Interviewer: The target is an antibiotic biosynthesis monooxygenase from Pseudomonadota, or possibly one domain of it, and the binder is a 126-residue nanobody.

Target sequence: MLYMVFSGTIKDGKTEEFYRDIAAVSQKLTLQHDKAVVYQWHRDEENENRFFLNEQWESVEDLHAHFETLYKAFGPAKPTERLPSKILDYLDEARVNFYQTVG

Starting nanobody: QVQLVESGGGLVQAGGSLRLSCAASGLNSVVYDLAWFRRAPGKEREFVAAIFDITGSKYYADSVKGRFTISRDHAKNTVSLQMNSLRPEDTAVYYCAAKIFSSFKIDTDPDKWKYWGQGTRVTVSA

The two are predicted to dock like this:
Amino acid sequence: MLYMVFSGTIKDGKTEEFYRDIAAVSQKLTLQHDKAVVYQWHRDEENENRFFLNEQWESVEDLHAHFETLYKAFGPAKPTERLPSKILDYLDEARVNFYQTVG
Amino acid sequence: QVQLVESGGGLVQAGGSLRLSCAASGLNSVVYDLAWFRRAPGKEREFVAAIFDITGSKYYADSVKGRFTISRDHAKNTVSLQMNSLRPEDTAVYYCAAKIFSSFKIDTDPDKWKYWGQGTRVTVSA
């Protein structure tokens, strides 16, 4: 079981476009085509340029398949990157964290 | 706990080949990238090659591009470095390194890599 959060900062003036064209689209496609246990975008209450995506996957293989869904929807990543350029070009900052359950 | 163990180092003549291997354990519940770094006598660690998890994309330092090939076997939890057309300047201790996926871009800075093997020595004679 993978417990992960993707978080970042959207470039000024791009917030509504990002949530409409990236977040909402990826949410719909992921729930239709991938084996996500949890997949939900959240935006910060006070800084709307900041977001996190809460993700839970049963396996690395399911996460790999999810990245193929993203490449099909949004195009390729650059050779030195692993997220579609269409997504990364909206962002000033992007990172992933993995977690262990406590208890 | 993450553990990395290198093997395959040795003495080889210039123009020869070696295959390094790194057995990885303790990484089953995370996504991670794997890399090879090297440290020549009297020098700092330098990036050699990396393989991204997820895409399987491979990145090479300019000094080894076309001569070295990194590969990963997920079933055996191993990463390998096939080194062809070896030169005396390739003489170094070679280290396997791992980092948990946290960035969408490749890191070549050794200080960004948390887990390290003990190293395996490669000597290339003229």

Where do they meet?

Designer: The target offers strands carrying Phe6, Val96 and Phe98, a helical surface including Val60, Leu63, His64 and Phe67, and a loop from Pro79 to Leu83. Of the nanobody's three binding loops, CDR1 reaches target Val60, Arg82 and Phe98, CDR2 meets the helical surface and loop, and CDR3 spans all three regions. Numbering is sequential along each chain, with no antibody scheme. Every structure and binding effect we discuss is a computational prediction, not a measurement.

Interviewer: Each candidate faces the incumbent, the best design so far. Verdict on Phe52Thr with Ser103Tyr?

Designer: Detrimental, by prediction. In CDR2, Phe52 lies against target Thr80, Glu81 and Arg82, while the smaller threonine keeps only Arg82. In CDR3, Tyr103 gains contact with target Phe6, Phe67, Leu83 and Val96, but its neighbour Ser102 loses a backbone hydrogen bond to target Val96. Either mutation could be responsible.

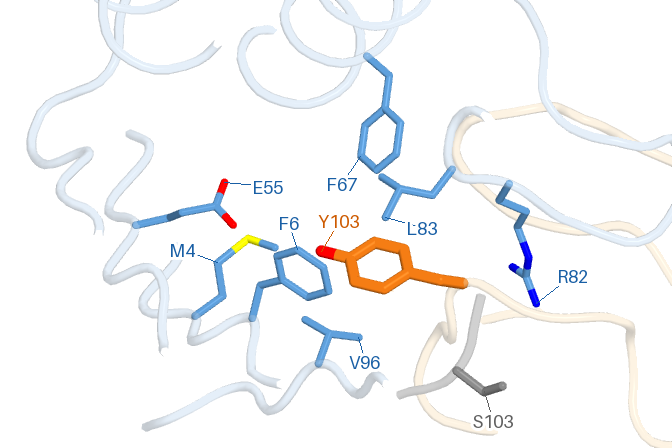
Ser103Tyr near target Phe6, Phe67, Leu83 and Val96, with the old side chain gray, the new one orange and target residues blue. Only one of the repeated predictions is pictured each time, with dashes for its possible hydrogen bonds; the discussion ignores those that don't recur across predictions.

Interviewer: Does binding survive Val30Met, Phe52His and Lys105Asp intact?

Designer: No, it is predicted to weaken sharply, and no reliable bound arrangement emerges. In the incumbent, Val30 touches target Phe98, while Phe52 and Lys105 both meet target Glu81. Aspartate might repel that glutamate, but its effect is not isolated.

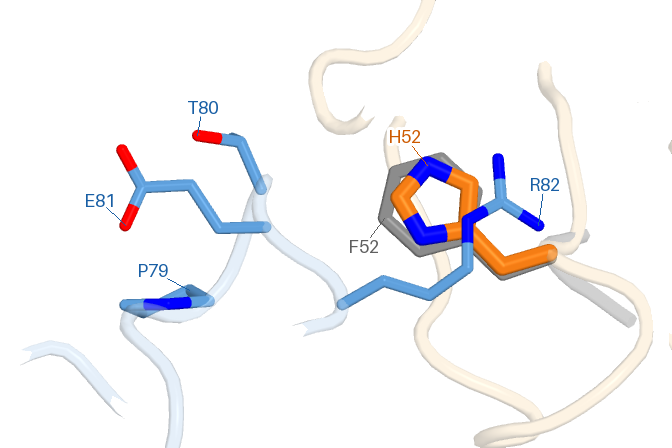
Phe52His beside target Thr80, Glu81 and Arg82.

Interviewer: Predict the effect of Ser102Leu on complex formation.

Designer: It is predicted to be disfavoured. Ser102 pairs its backbone with that of target Val96. Leucine loses this hydrogen bond and only grazes target Arg95, Val96 and Asn97. Leucine may shift the local backbone, so a side chain can matter even where the main chain makes the contact.

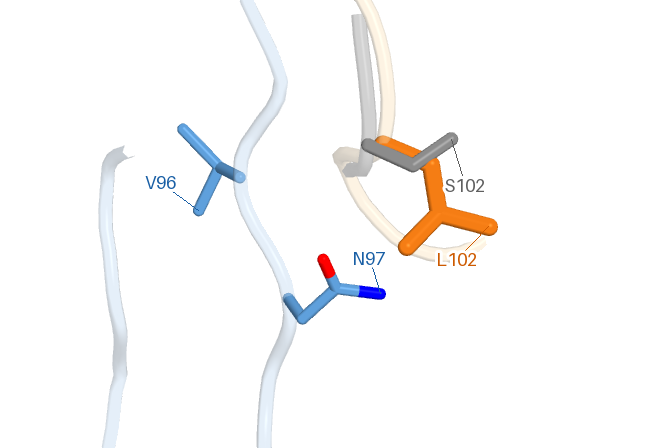
Ser102Leu next to target Val96 and Asn97.

Interviewer: Could Val31Leu with Ile100Glu cost the binder some grip?

Designer: Yes, the modelled grip loosens greatly, leaving the binder's placement uncertain. Val31 in CDR1 rests on target Val60 and Phe98, and Ile100 in CDR3 shares that phenylalanine. Burying a charge against the ring is plausibly costly, though this pair cannot separate the two mutations.

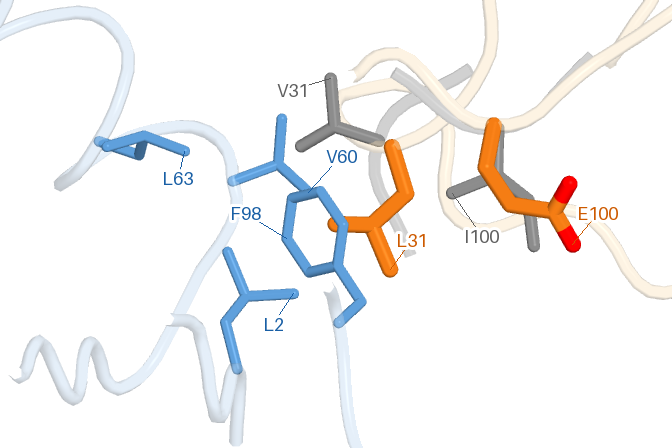
Val31Leu and Ile100Glu laid onto the incumbent's pose, near target Val60, Leu63 and Phe98.

Interviewer: Verdict on Ile54Gln with Phe104His?

Designer: Strongly detrimental in the prediction, with no dependable docked structure. Binder Ile54 sits against target Leu63, His64 and Phe67, and binder Phe104 nestles among target Phe6, Leu83, Leu88, Ala94 and Val96. Both replacements are more polar, which probably suits these largely hydrophobic surfaces poorly.

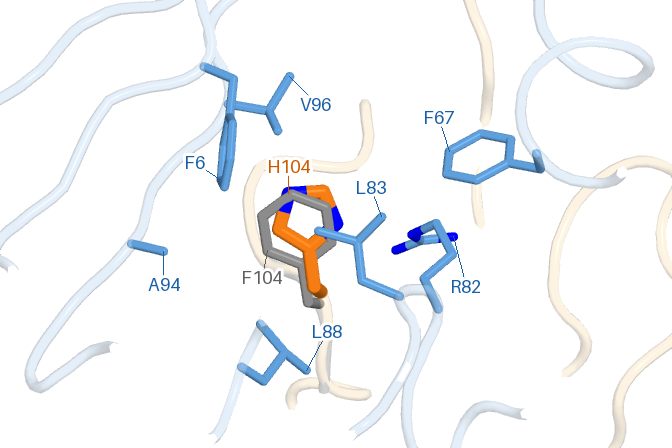
Phe104His among target Phe6, Leu83, Leu88, Ala94 and Val96.

Interviewer: Does binding survive Ile106Leu intact?

Designer: Yes, and it is predicted to improve, so this becomes the incumbent. Both CDR3 isomers touch target Thr80 and hydrogen-bond to its backbone. Elsewhere, binder Asp53 gains a backbone hydrogen bond with target Arg82, while binder Ile54 and Thr55 leave target Leu63 and Tyr71, respectively. The different branching may seat the loop better, but the contacts give no clear explanation.

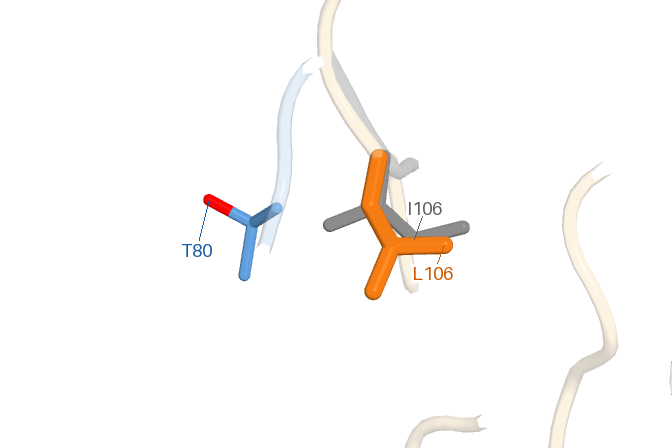
Ile106Leu against target Thr80.

Interviewer: Predict how Phe52Lys, Asp53Leu and Ser102His affect complex formation.

Designer: It is predicted to be heavily disfavoured, and the new contacts cannot be assigned reliably. Lysine puts a positive charge where the binder's ring meets target Arg82, and leucine removes the carboxylate that hydrogen-bonds to target His64. Histidine alters the position paired with target Val96. Charge repulsion is one possible cause among several.

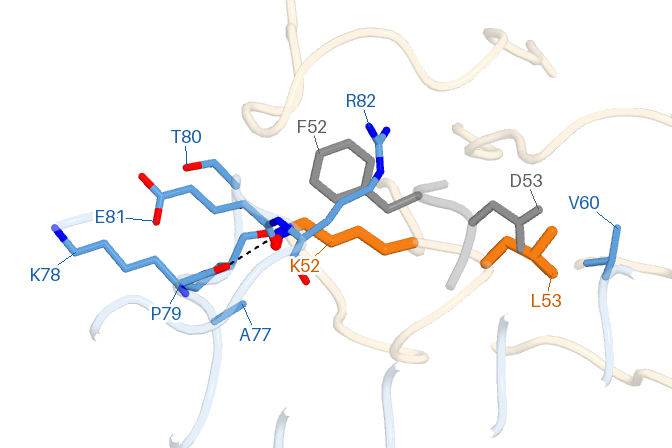
Phe52Lys and Asp53Leu near target Thr80, Glu81 and Arg82.

Interviewer: Could Ser29Glu, Val31Ile and Ser102Thr cost some grip?

Designer: Yes, the predicted grip loosens. Binder position 29 stays peripheral, Ile31 adds contact with target Leu63, and Thr102 keeps the backbone bond to target Val96. Binder Asp53 loses its bond with target Arg82, but packing grows elsewhere, so the contacts do not readily account for the decline.

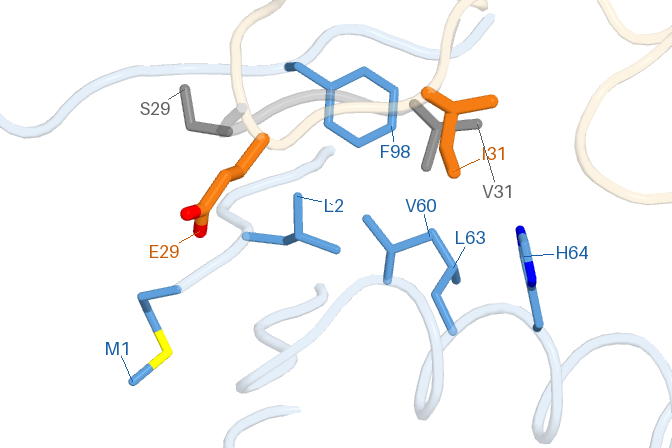
Val31Ile and Ser29Glu near target Leu2, Val60, Leu63 and Phe98.

Interviewer: Verdict on Val31Tyr with Tyr59Arg?

Designer: Severely detrimental, as computed. Binder Tyr31 hydrogen-bonds to the target backbone at Val60 and His64, but gives up valine's contact with target Phe98. Arg59 in CDR2 still touches target Thr80, while binder Asp53 loses its bonds to target His64 and Arg82. Tyrosine may be too long for position 31, although the added charge could also contribute.

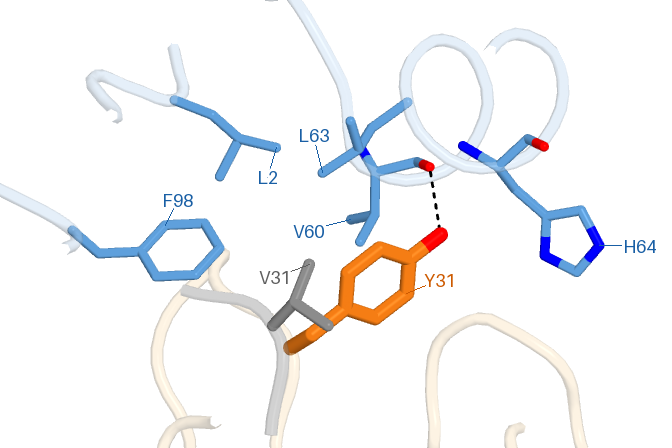
Val31Tyr beside target Val60, Leu63, His64 and Phe98.

Interviewer: Does binding survive Ser29Gly intact?

Designer: Yes, predicted binding is about the same, and the incumbent stays. Serine and glycine at this CDR1 position both merely brush target Met1, Leu2 and Phe98, suggesting that the hydroxyl contributes little.

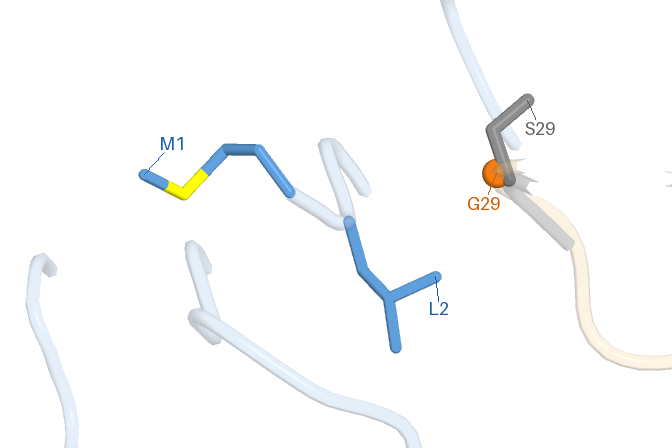
Ser29Gly near target Met1 and Leu2.

Interviewer: Predict what Asp53Glu does to complex formation.

Designer: It is predicted to be essentially unaffected, so the binder keeps Asp53. The longer glutamate loses the hydrogen bonds to target His64 and Arg82. Meanwhile, binder Ile54 gains a backbone bond with target His64, and binder Tyr59 bonds to the backbone of target Pro79. Those gains may offset the losses.

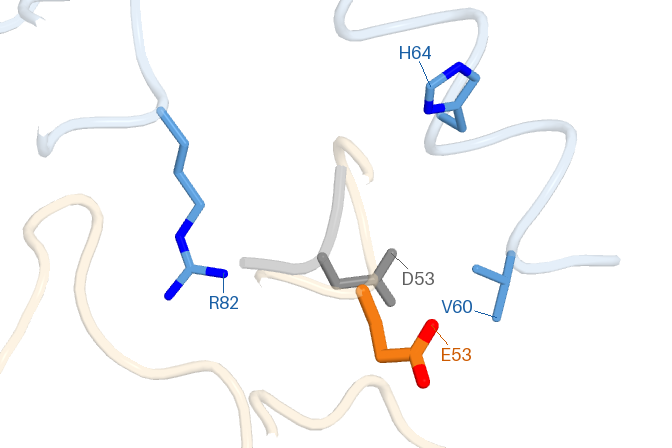
Asp53Glu with target Val60, His64 and Arg82.

Interviewer: Could Ile100Val cost the binder some grip?

Designer: Yes, the computed grip loosens dramatically. Both residues lie against target Phe98, so the contacts alone do not explain it. Valine is just one carbon smaller, which suggests that this position needs a precise fill, either against the target or to support CDR3 itself.

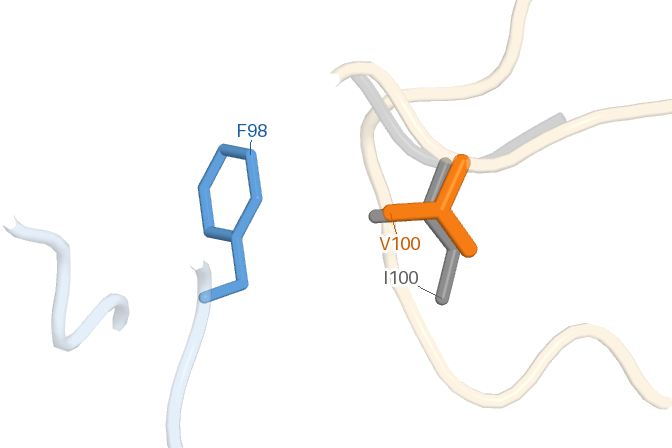
Ile100Val against target Phe98.

Interviewer: Verdict on Val31Leu, Phe52Trp and Lys105Thr?

Designer: Beneficial in the prediction, and all three enter the incumbent. Binder Leu31 keeps target Val60 and Phe98 and also reaches Leu63. Binder Trp52 covers the same loop residues as phenylalanine, while Thr105 largely withdraws from target Glu81. Binder Leu106 loses its backbone bond to target Thr80. Fuller hydrophobic packing may outweigh that, but no single mutation earns the credit. Leucine's presence here does point to Ile100Glu as the likelier problem in their earlier pairing.

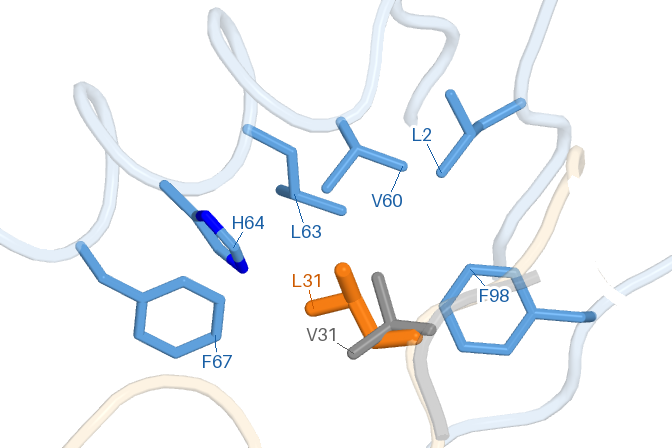
Val31Leu among target Val60, Leu63, His64 and Phe98.

Interviewer: Does binding survive Val30Phe, Trp52Tyr and Ser102Trp intact?

Designer: No, it is expected to weaken greatly. Binder Phe30 still touches target Phe98, and Trp102 retains the backbone bond to target Val96. Binder Tyr52 trades packing against target Thr80 and Glu81 for a hydrogen bond to the Thr80 backbone. Binder Ile54 and Thr55 also leave target Arg82, and binder Phe101 leaves target Phe67, so the added bulk may displace neighbours.

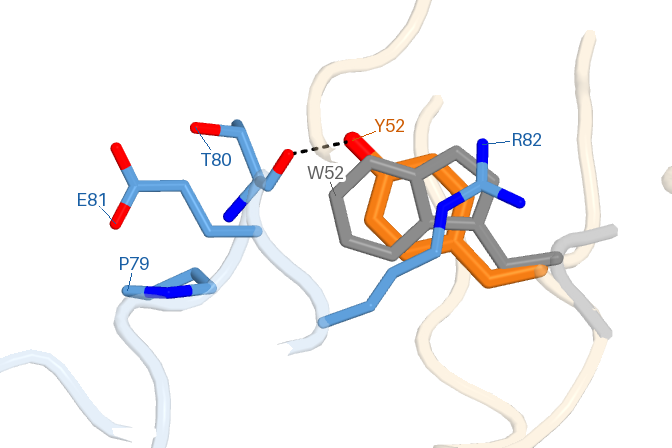
Trp52Tyr beside target Thr80, Glu81 and Arg82.

Interviewer: Predict complex formation with Asp53Leu, Ser103Asp and Phe104Ile.

Designer: It is predicted to be strongly disfavoured. Binder Leu53 loses the bond to target His64, while Asp103 gains a salt bridge to target Arg95. Binder Ile104 keeps its backbone bond and touches target Leu88 and Ala94, but no longer reaches Phe6, Leu83 or Val96. An underfilled hydrophobic pocket is a plausible cause, though not an isolated one.

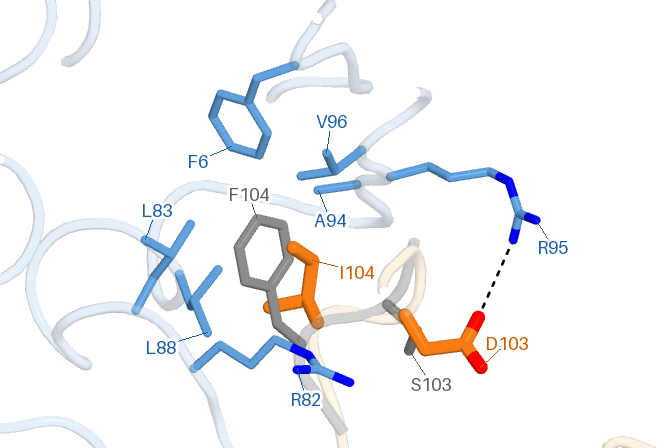
Phe104Ile and Ser103Asp with target Phe6, Leu83, Leu88 and Arg95.

Interviewer: Could Asn28Thr with Asp33Glu cost some grip?

Designer: Yes, the modelled grip loosens. In CDR1, position 28 loses only a glancing contact with target Val60, and Glu33 preserves the salt bridge to target Arg82. However, binder Trp52 leaves target Thr80 and Glu81, and binder Leu31 leaves target Val60. The longer acid may keep its bridge at the price of shifting other residues.

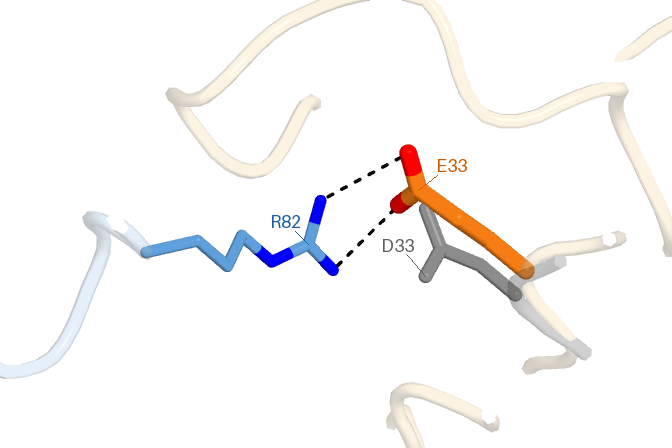
Asp33Glu beside target Arg82.

Interviewer: Verdict on Ile100Trp with Thr105Ser?

Designer: Highly detrimental, by prediction. Binder Ser105 skims target Thr80 and Glu81 much as threonine does. Trp100, however, loses isoleucine's contact with target Phe98 and finds no stable replacement. Binder Val30 also leaves that ring, and binder Leu31 leaves target Val60 and Leu63. The bulky tryptophan is the likelier cause.

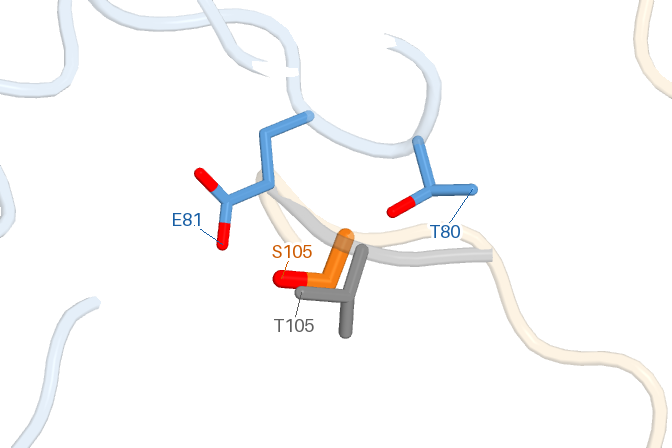
Thr105Ser near target Thr80 and Glu81.

Interviewer: Does binding survive Trp52Phe with Pro110Glu intact?

Designer: Yes, and predicted binding improves, so both are kept. The restored Phe52 only grazes target Arg82, where tryptophan lies along target Thr80, Glu81 and Arg82. Position 110 in CDR3 makes no lasting target contact either way. Binder Asp53 regains its backbone bond with target Arg82 and binder Phe104 adds target Phe67, though binder Lys99 now sits near the like-charged Arg82. Replacing proline might let CDR3 settle differently, but the contacts leave the cause open.

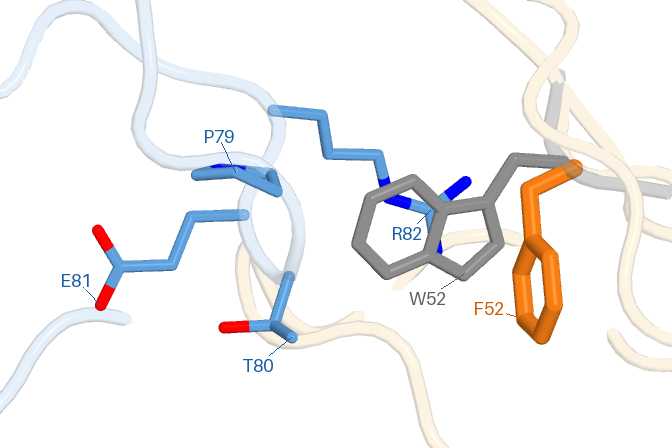
Trp52Phe beside target Thr80, Glu81 and Arg82.

Interviewer: Which design ranks best overall?

Designer: That one, with far better predicted binding than the start. It carries Val31Leu, Lys105Thr, Ile106Leu and Pro110Glu.

Its sequence: QVQLVESGGGLVQAGGSLRLSCAASGLNSVLYDLAWFRRAPGKEREFVAAIFDITGSKYYADSVKGRFTISRDHAKNTVSLQMNSLRPEDTAVYYCAAKIFSSFTLDTDEDKWKYWGQGTRVTVSA

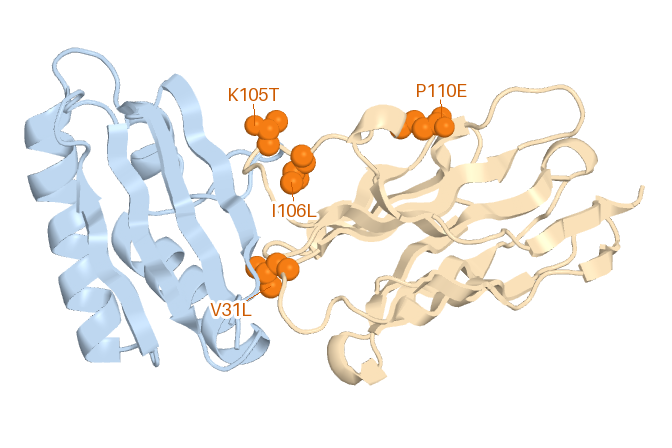
The whole final complex, with the target pale blue, the binder pale orange and side chains that differ from the start as orange spheres.

Interviewer: What does this target want from a binder?

Designer: The predictions favour closely fitted hydrophobic side chains. Binder Val30, Leu31, Ile100 and Phe101 gather around target Phe98, while the ring of binder Phe104 fills the pocket lined by target Phe6, Leu83, Leu88 and Val96. Single mutations give the firmest preferences: isoleucine over valine at 100, serine over leucine at 102, and leucine over isoleucine at 106.

The favoured designs also keep a short acid, Asp33, against target Arg82, and the best uses the backbones of Ser102, Phe104 and Leu106 to bond with target Val96, Arg82 and Thr80, respectively. Binder position 52 is phenylalanine or tryptophan in every incumbent, while glycine at 29 and glutamate at 53 are tolerated.

Combined mutations suggest, less firmly, avoiding charge or great bulk at 100, tyrosine at 31, and polar or smaller residues at 104. An extra hydrogen bond or salt bridge is no assurance of better predicted binding when hydrophobic packing is lost along with it.